Scientist: The target is an ArsC family reductase from Alphaproteobacteria, with this sequence: MIILFGLKNCDRCRKARKWLDHTGTDYQFVDVRDQGIEGDLIDRWIDAVGWEALLNRRGTTWRGLDEEVRQAVDAQSARDLMMAHPALVKRPIWDLGTRIVVGFDDSMKALIGAQEVQA

The starting design is a 73-residue minibinder: QDFEAGLSPADRAVVAEMRRFGDRYAGDSERGERELERVAERFVALAQRLKKESKRRADGVVDTFEEMYEKLQ

Computed backbone of the complex, before any changes:
């Protein structure tokens, strides 16, 4: 079972879900703004891909943080910030069971399609 | 989007400006990012103010800004 984490209003998440629906792939979608991000969950993602790969530094939420907070960001503070502000997490996040991957593009479609055969 | 129905005309105009910015600089990330630095404070201020009033509207603005930013790429 694929678990897709993201925000229901995010365009990239909508495109990923539309693609999954079109291919008939079973998946569960989890909106992290609605559900929140538990410590065990964020740690699973950080262990798999690293906090730098997860942290969204491009949106209004990041731009709205104090400059001191942004300049001093590190592994611990990034974890705390993403739990407090789910919009700071890059999305979608794909939990394929044995692997965590982030984003959605043509290379991701190929990767997910290969994993779909194993599932 | 549903969140726009609850915005004042002035706030709706800012959201429309975000969308026009994305369209104007689509695919031009270097110029688009430079120009964004001139106006980003206004977009951020809208999201921050709405956070105090309505989570749904604030979330909508946050998502609209990210859609705009992705168009620059």
């Amino acid at each position: 079972m694929i678990i897709l984490f993201g925000l229901k209003n995010c365009d990239r998440c909508r495109k990923a879900r539309k693609w999954l629906d079109h291919t008939g792939t079973d998946y569960q979608f989890v909106d992290v703004r609605d559900q929140g991000i538990e410590g065990d969950l964020i740690d699973r993602w950080i262990d798999a891909v690293g906090w730098e790969a997860l942290l969204n530094r491009r949106g209004t939420t990041w731009r709205g943080l104090d400059e001191e907070v942004r300049q001093a960001v590190d592994a611990q503070s990034a974890r705390d910030l993403m739990m407090a502000h789910p919009a700071l997490v890059k999305r979608p996040i794909w939990d394929l069971g044995t692997r965590i991957v982030v984003g959605f593009d043509d290379s991701m479609k190929a990767l997910i399609g290969a994993q779909e055969v194993q599932a | 989007q549903d969140f726009e129905a609850g915005l004042s005309p002035a706030d709706r105009a800012v959201v429309a400006e975000m969308r026009r910015f994305g369209d104007r600089y689509a695919g031009d990330s270097e110029r688009g990012e430079r120009e964004l630095e001139r106006v980003a404070e206004r977009f951020v201020a809208l999201a921050q103010r709405l956070k105090k009033e309505s989570k749904r509207r604030a979330d909508g603005v946050v998502d609209t800004f990210e859609e705009m930013y992705e168009k620059l790429q």

How does it sit on the target?

Colleague: The structures and binding changes here are all computed predictions, not measurements. The binder's second and third helices face an arginine-rich surface. From the second, Glu37 forms a salt bridge with target Arg63, Val44 rests against target Thr60 and Arg63, and Gln48 hydrogen-bonds to the backbone of target Gly64.

On the third, Phe65 lies against target Gly59, Thr60 and Arg63, and Tyr69 against target Arg58. Binder Asp59 and Asp63 pair with target Arg33, while Glu66, Glu67 and Glu70 pair with target Arg91, Arg14 and Arg12, respectively.

Scientist: What happens with leucine in place of Phe65 on the binder?

Colleague: Predicted affinity decreases sharply. The phenylalanine covers target Gly59, Thr60 and Arg63, where a loop runs into a helix, and with leucine no reliable binding arrangement emerges. Leucine is hydrophobic too, so the ring's size or flatness probably matters.

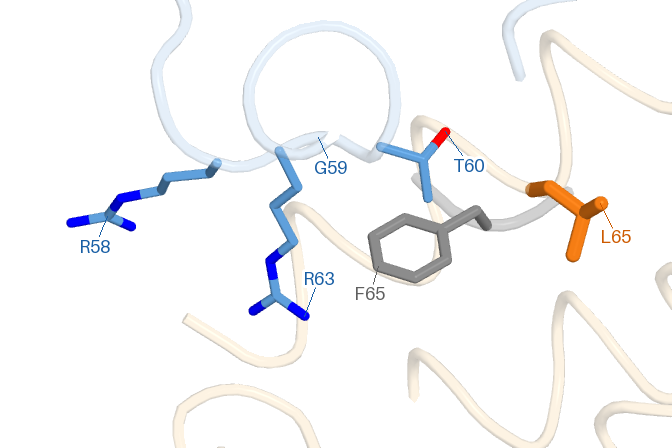
Leucine (orange) in place of binder Phe65 (gray), with target Arg58, Gly59, Thr60 and Arg63 in blue. In every panel, a dashed line is a polar contact in that particular model; the text goes by what most predictions agree on, which may be fewer bonds.

Scientist: And histidine in place of Phe65?

Colleague: This candidate scores far below the starting design and cannot be placed with confidence. Histidine keeps a flat ring, but a smaller, more polar one, which may cover the patch around target Thr60 poorly.

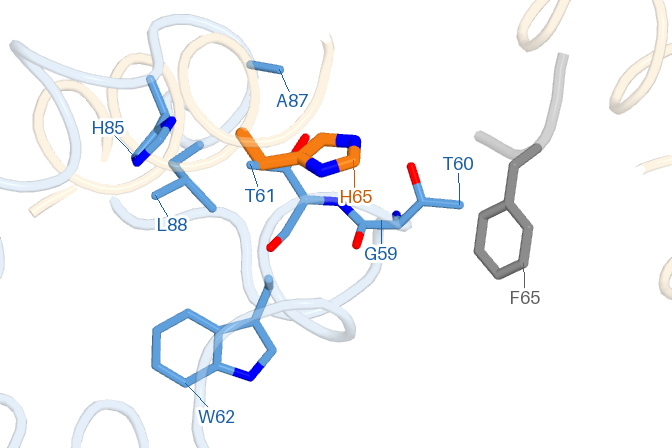
Histidine in place of binder Phe65, laid onto the earlier pose, with target residues including Gly59, Thr60 and Thr61.

Scientist: What about aspartate in place of Glu66?

Colleague: It comes out far ahead in the prediction and becomes the current lead. Glutamate has a hydrogen bond to target Asn56 and a salt bridge to Arg91, in a target loop; aspartate keeps only the bridge. A shorter side chain may hold the charge in position with less flexibility to lose, though the contacts alone don't explain so large a gain.

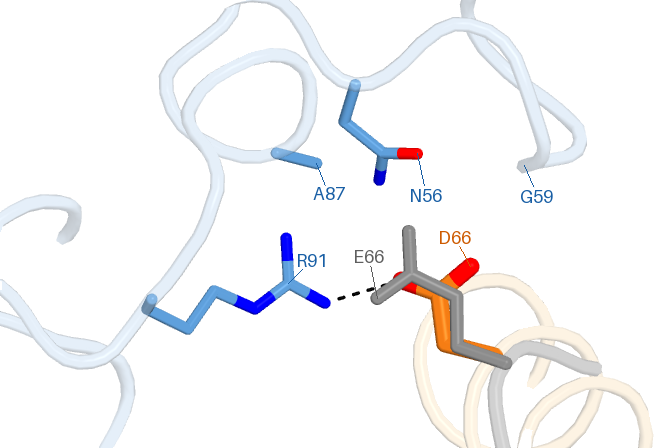
Aspartate in place of binder Glu66, with target Asn56, Gly59, Ala87 and Arg91.

Scientist: With Asp66 carried forward, how does arginine in place of Tyr69 fare?

Colleague: The mutation is expected to hurt badly. Tyrosine, near the end of the third helix, leans on Arg58 in a target loop, whereas the variant's placement is uncertain. Setting one arginine beside another plausibly trades packing for repulsion.

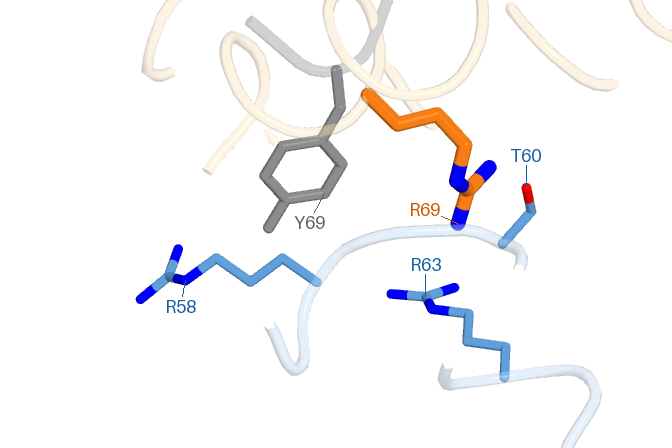
Arginine in place of binder Tyr69, with target Arg58, Thr60 and Arg63.

Scientist: And phenylalanine in place of Tyr69?

Colleague: That is expected to reduce affinity greatly, and no dependable complex is predicted. The ring that meets target Arg58 remains, so the missing hydroxyl seems important, although the tyrosine's contacts don't reveal why.

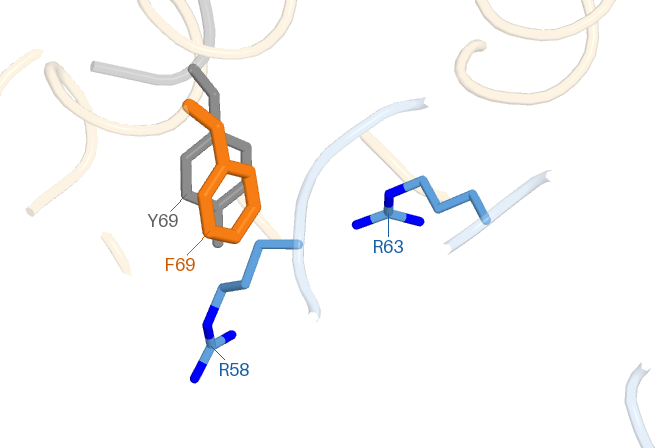
Phenylalanine in place of binder Tyr69, with target Arg58 and Arg63.

Scientist: What does lysine in place of Phe65 do?

Colleague: It scores far below the current lead. The ring's fit against target Gly59, Thr60 and Arg63 gives way to an unresolved interface. A flexible, positive side chain is probably a poor substitute so near an arginine.

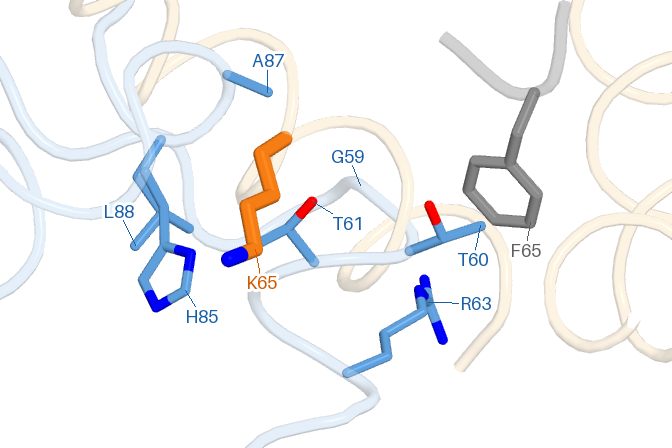
Lysine in place of binder Phe65, laid onto the earlier pose, with target residues including Gly59, Thr60 and Arg63.

Scientist: How about glutamate in place of Asp59?

Colleague: Predicted affinity decreases steeply. This third-helix aspartate both touches target Arg33 and pairs with its charge, while the glutamate version has no trustworthy placement. The charge is unchanged, which suggests that the extra methylene spoils the geometry.

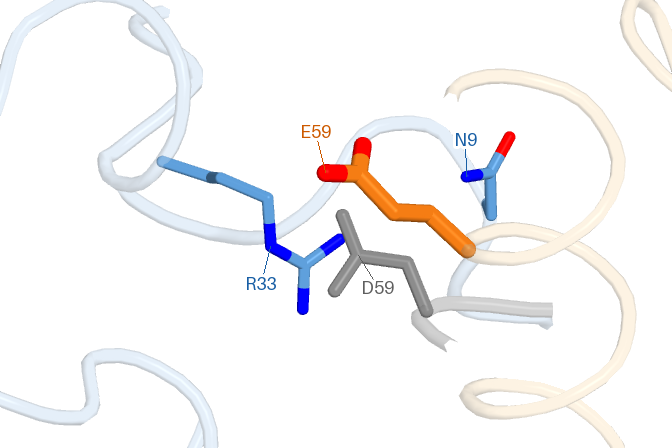
Glutamate in place of binder Asp59, with target Asn9 and Arg33.

Scientist: What comes of glutamine in place of Glu70?

Colleague: Predicted affinity is essentially unchanged, so Glu70 stays. Glutamate bridges to target Arg12 but also sits near the negative target Asp11; glutamine simply rests against Arg12. Losing an attraction and a repulsion together may roughly cancel.

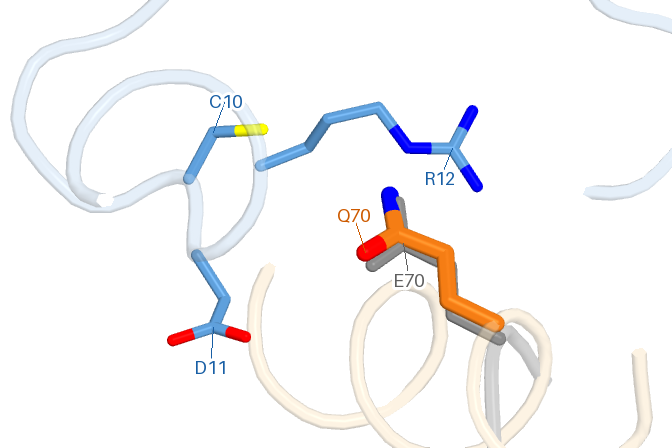
Glutamine in place of binder Glu70, with target Cys10, Asp11 and Arg12.

Scientist: And proline in place of Asp63?

Colleague: This candidate comes out far behind in the prediction, with no clear way of docking. It gives up the salt bridge to target Arg33, and proline, lacking a backbone amide hydrogen, may also distort the third helix.

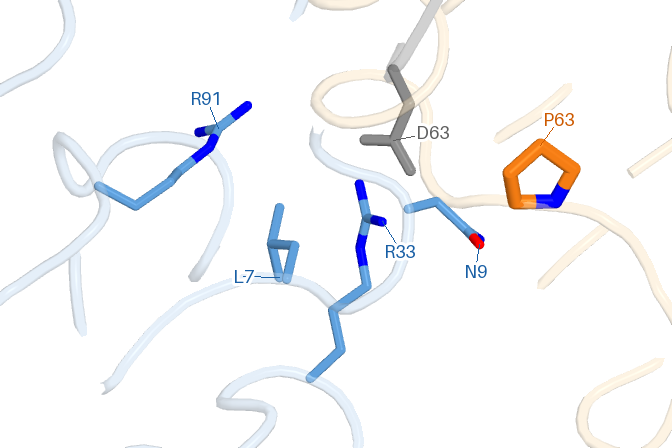
Proline in place of binder Asp63, laid onto the earlier pose, with target Leu7, Asn9, Arg33 and Arg91.

Scientist: What about serine in place of Asp63?

Colleague: It is expected to hurt severely. Serine can hydrogen-bond but cannot form aspartate's salt bridge with target Arg33, and the binder's position becomes uncertain. Together with proline, this points to the lost charge as a shared cause.

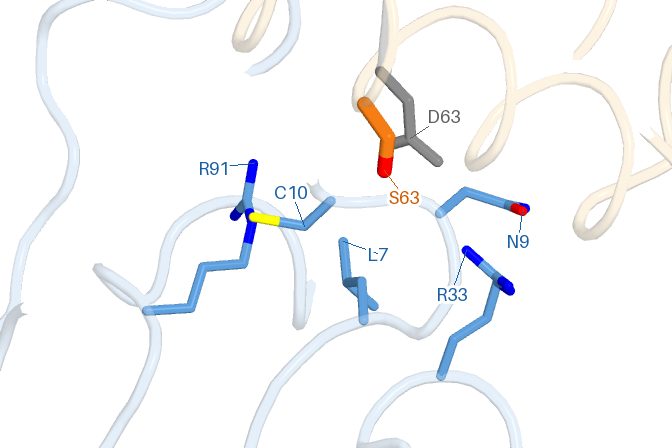
Serine in place of binder Asp63, with target residues including Asn9 and Arg33.

Scientist: How does arginine in place of Glu67 compare?

Colleague: Predicted affinity increases, and this candidate becomes the current lead. In the Asp66 design, Glu67 lacks its original bridge to target Arg14 and sits near the like-charged Asp11 on a target helix. Arginine packs against Asp11, though it is close to the positive Arg14. Elsewhere, binder Gln48 gains packing with target Gly64, and binder Asp63 regains it with target Asn9. Relief of the acid repulsion and a snugger fit may outweigh the new cost.

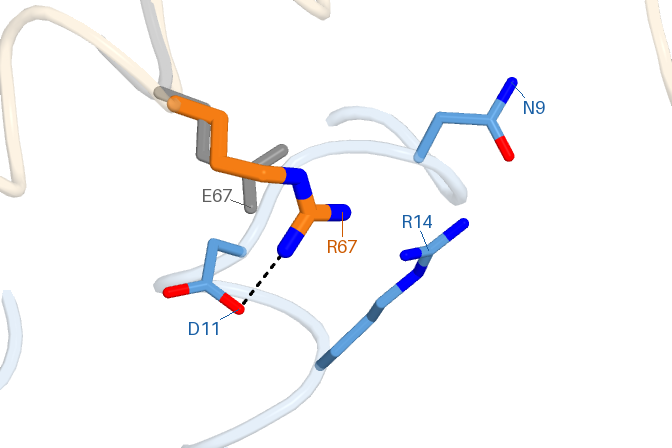
Arginine in place of binder Glu67, with target Asn9, Asp11 and Arg14.

Scientist: Keeping Asp66 and Arg67, what happens with tyrosine in place of Glu37?

Colleague: It scores far below the current lead. Glutamate ties the second helix to target Arg63 through a salt bridge, and the tyrosine variant finds no convincing position. A bulky neutral ring apparently cannot replace that pairing.

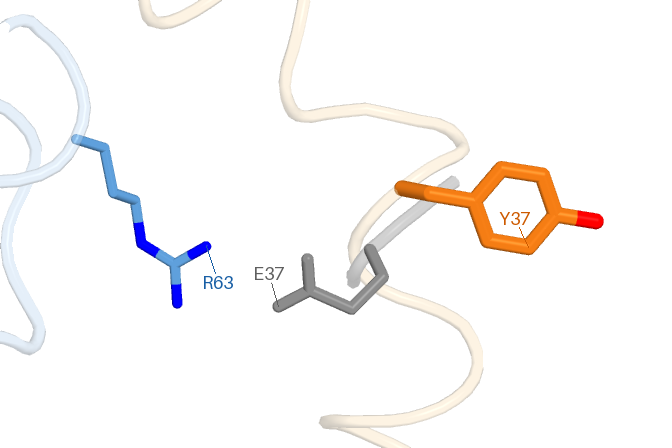
Tyrosine in place of binder Glu37, laid onto the earlier pose, with target Arg63.

Scientist: And threonine in place of Val62?

Colleague: The mutation is expected to reduce affinity greatly. Valine, on the third helix, only grazes target Arg33, Thr60, Thr61 and Ala87, while threonine makes a hydrogen bond to Thr60. The two are similar in shape, so that bond may not repay the cost of taking a hydroxyl out of water.

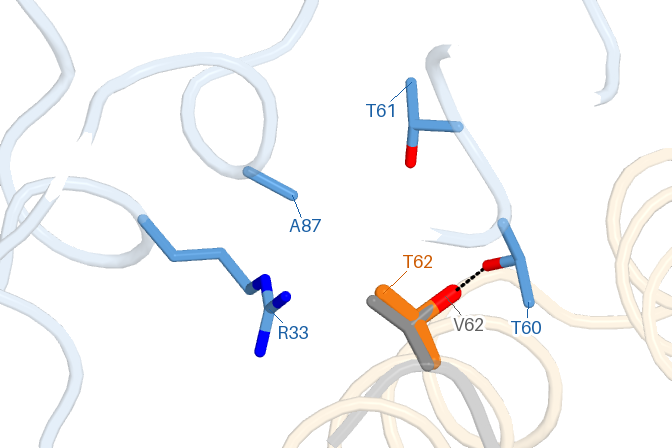
Threonine in place of binder Val62, with target Arg33, Thr60, Thr61 and Ala87.

Scientist: What does arginine in place of Glu37 do?

Colleague: Predicted affinity decreases a great deal, and the modelled complex is unreliable. Reversing the charge removes the salt bridge to target Arg63 and probably puts repulsion there instead.

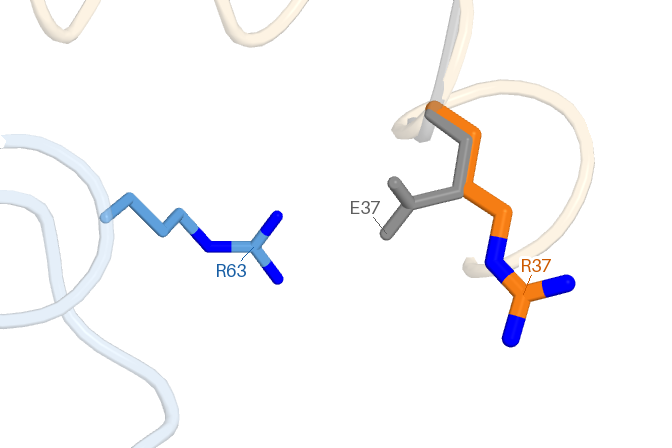
Arginine in place of binder Glu37, laid onto the earlier pose, with target Arg63.

Scientist: How about arginine in place of Asp63?

Colleague: It comes out far behind in the prediction. In the current lead, this aspartate touches and hydrogen-bonds to Asn9 in a target loop, besides bridging to target Arg33. With arginine, no settled arrangement appears, plausibly because a long positive side chain cannot stand in for that acid.

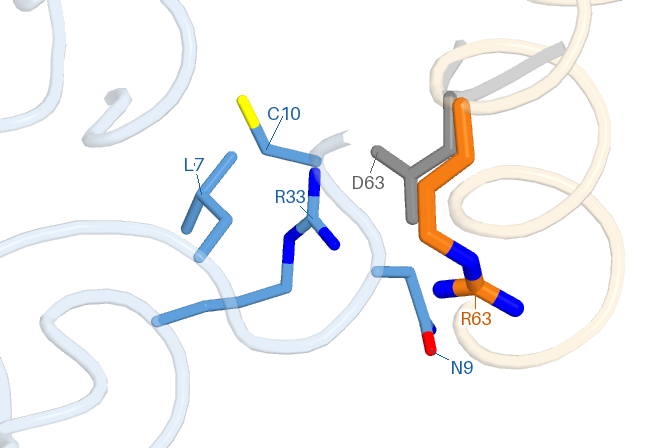
Arginine in place of binder Asp63, laid onto the earlier pose, with target Leu7, Asn9, Cys10 and Arg33.

Scientist: And glutamine in place of Phe65?

Colleague: This candidate scores far below the current lead, and its docking is in doubt. Like leucine, histidine and lysine, glutamine lacks the broad nonpolar face that seems to suit target Gly59, Thr60 and Arg63.

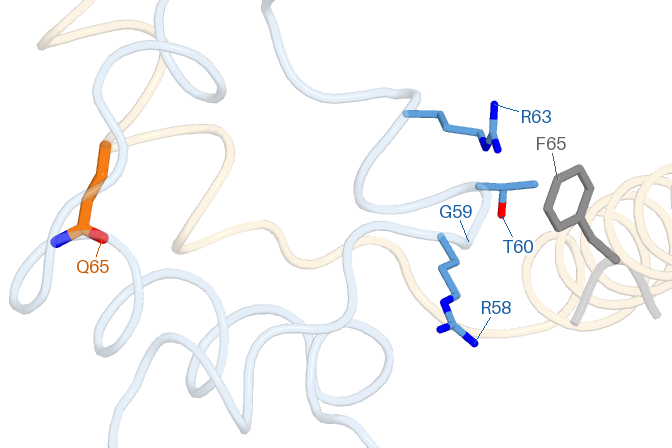
Glutamine in place of binder Phe65, with target Arg58, Gly59, Thr60 and Arg63.

Scientist: What comes of tyrosine in place of Val62?

Colleague: It is expected to hurt greatly. Valine's light touch on target Arg33, Thr60, Thr61 and Ala87 might suggest spare room, but the tyrosine variant cannot be reliably positioned. The ring may be too large, and its hydroxyl, like threonine's, may be unwelcome.

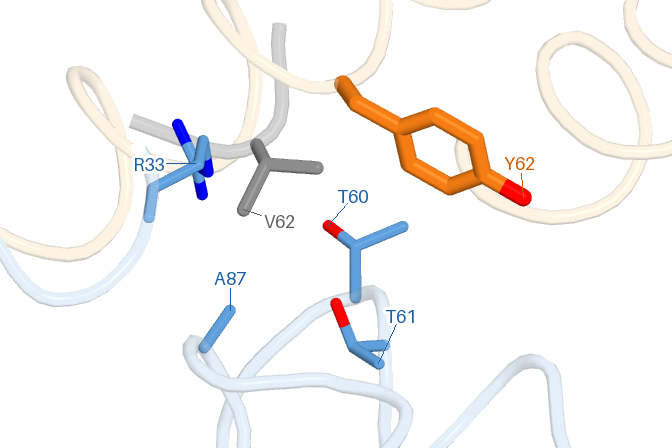
Tyrosine in place of binder Val62, with target Arg33, Thr60, Thr61 and Ala87.

Scientist: How does isoleucine in place of Glu37 fare?

Colleague: Predicted affinity decreases sharply. Isoleucine cannot pair with the charge of target Arg63, and no well-defined complex results. With aromatic, positive and aliphatic replacements all far behind, the acid appears to be what counts.

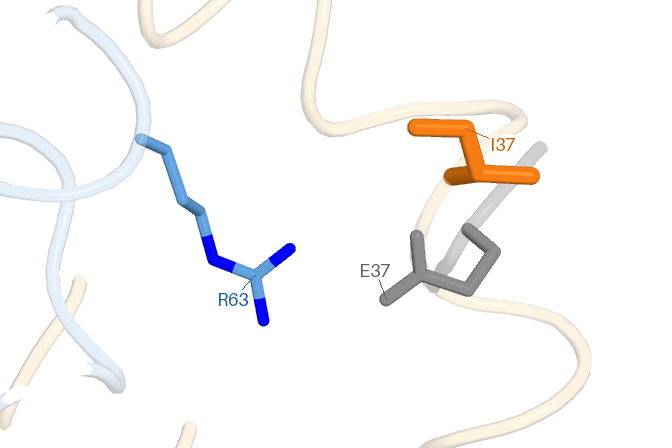
Isoleucine in place of binder Glu37, laid onto the earlier pose, with target Arg63.

Scientist: What about lysine in place of Arg67?

Colleague: It scores far below the current lead, so Arg67 stays. Arginine lies against target Asp11, whereas the lysine version has no secure placement. Both are positive, so arginine's reach or flat guanidinium group probably contributes something beyond charge.

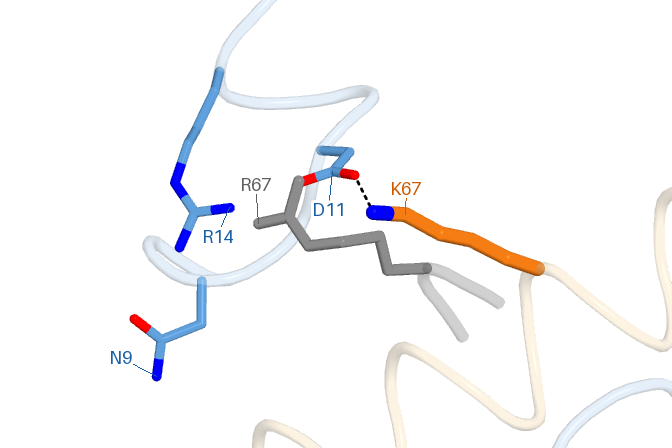
Lysine in place of binder Arg67, with target Asn9, Asp11 and Arg14.

Scientist: Which design is best overall?

Colleague: The one with aspartate in place of Glu66 and arginine in place of Glu67. It comes out far ahead of the start in the prediction, with a confidently modelled interface. Its sequence is: QDFEAGLSPADRAVVAEMRRFGDRYAGDSERGERELERVAERFVALAQRLKKESKRRADGVVDTFDRMYEKLQ

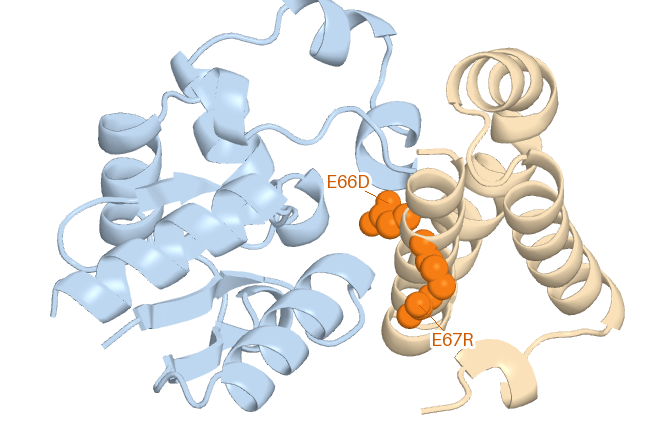
The whole final complex, with the target pale blue, the binder pale orange, and binder Asp66 and Arg67 as orange spheres.

Scientist: So what does this target want from a binder?

Colleague: The predictions favor well-placed acids facing its arginines: binder Glu37 for target Arg63, Asp59 and Asp63 for target Arg33, and Asp66 for target Arg91. Length matters too, with aspartate preferred to glutamate at binder positions 59 and 66. Near target Asp11, acids lose their advantage: binder position 67 favors arginine over both glutamate and lysine, and position 70 does about as well with glutamine.

For packing, they favor binder Phe65 against target Gly59, Thr60 and Arg63, Tyr69 against target Arg58, and a small nonpolar valine at binder position 62. Binder Val44, Ala47 and Gln48 also meet the target's helix from Thr60 to Gly64, though no candidate tests them.

The predictions argue against removing the acids at binder positions 37 and 63, altering either aromatic residue, or adding bulk or polarity at position 62. Even swaps that look conservative can carry a large predicted cost on this surface.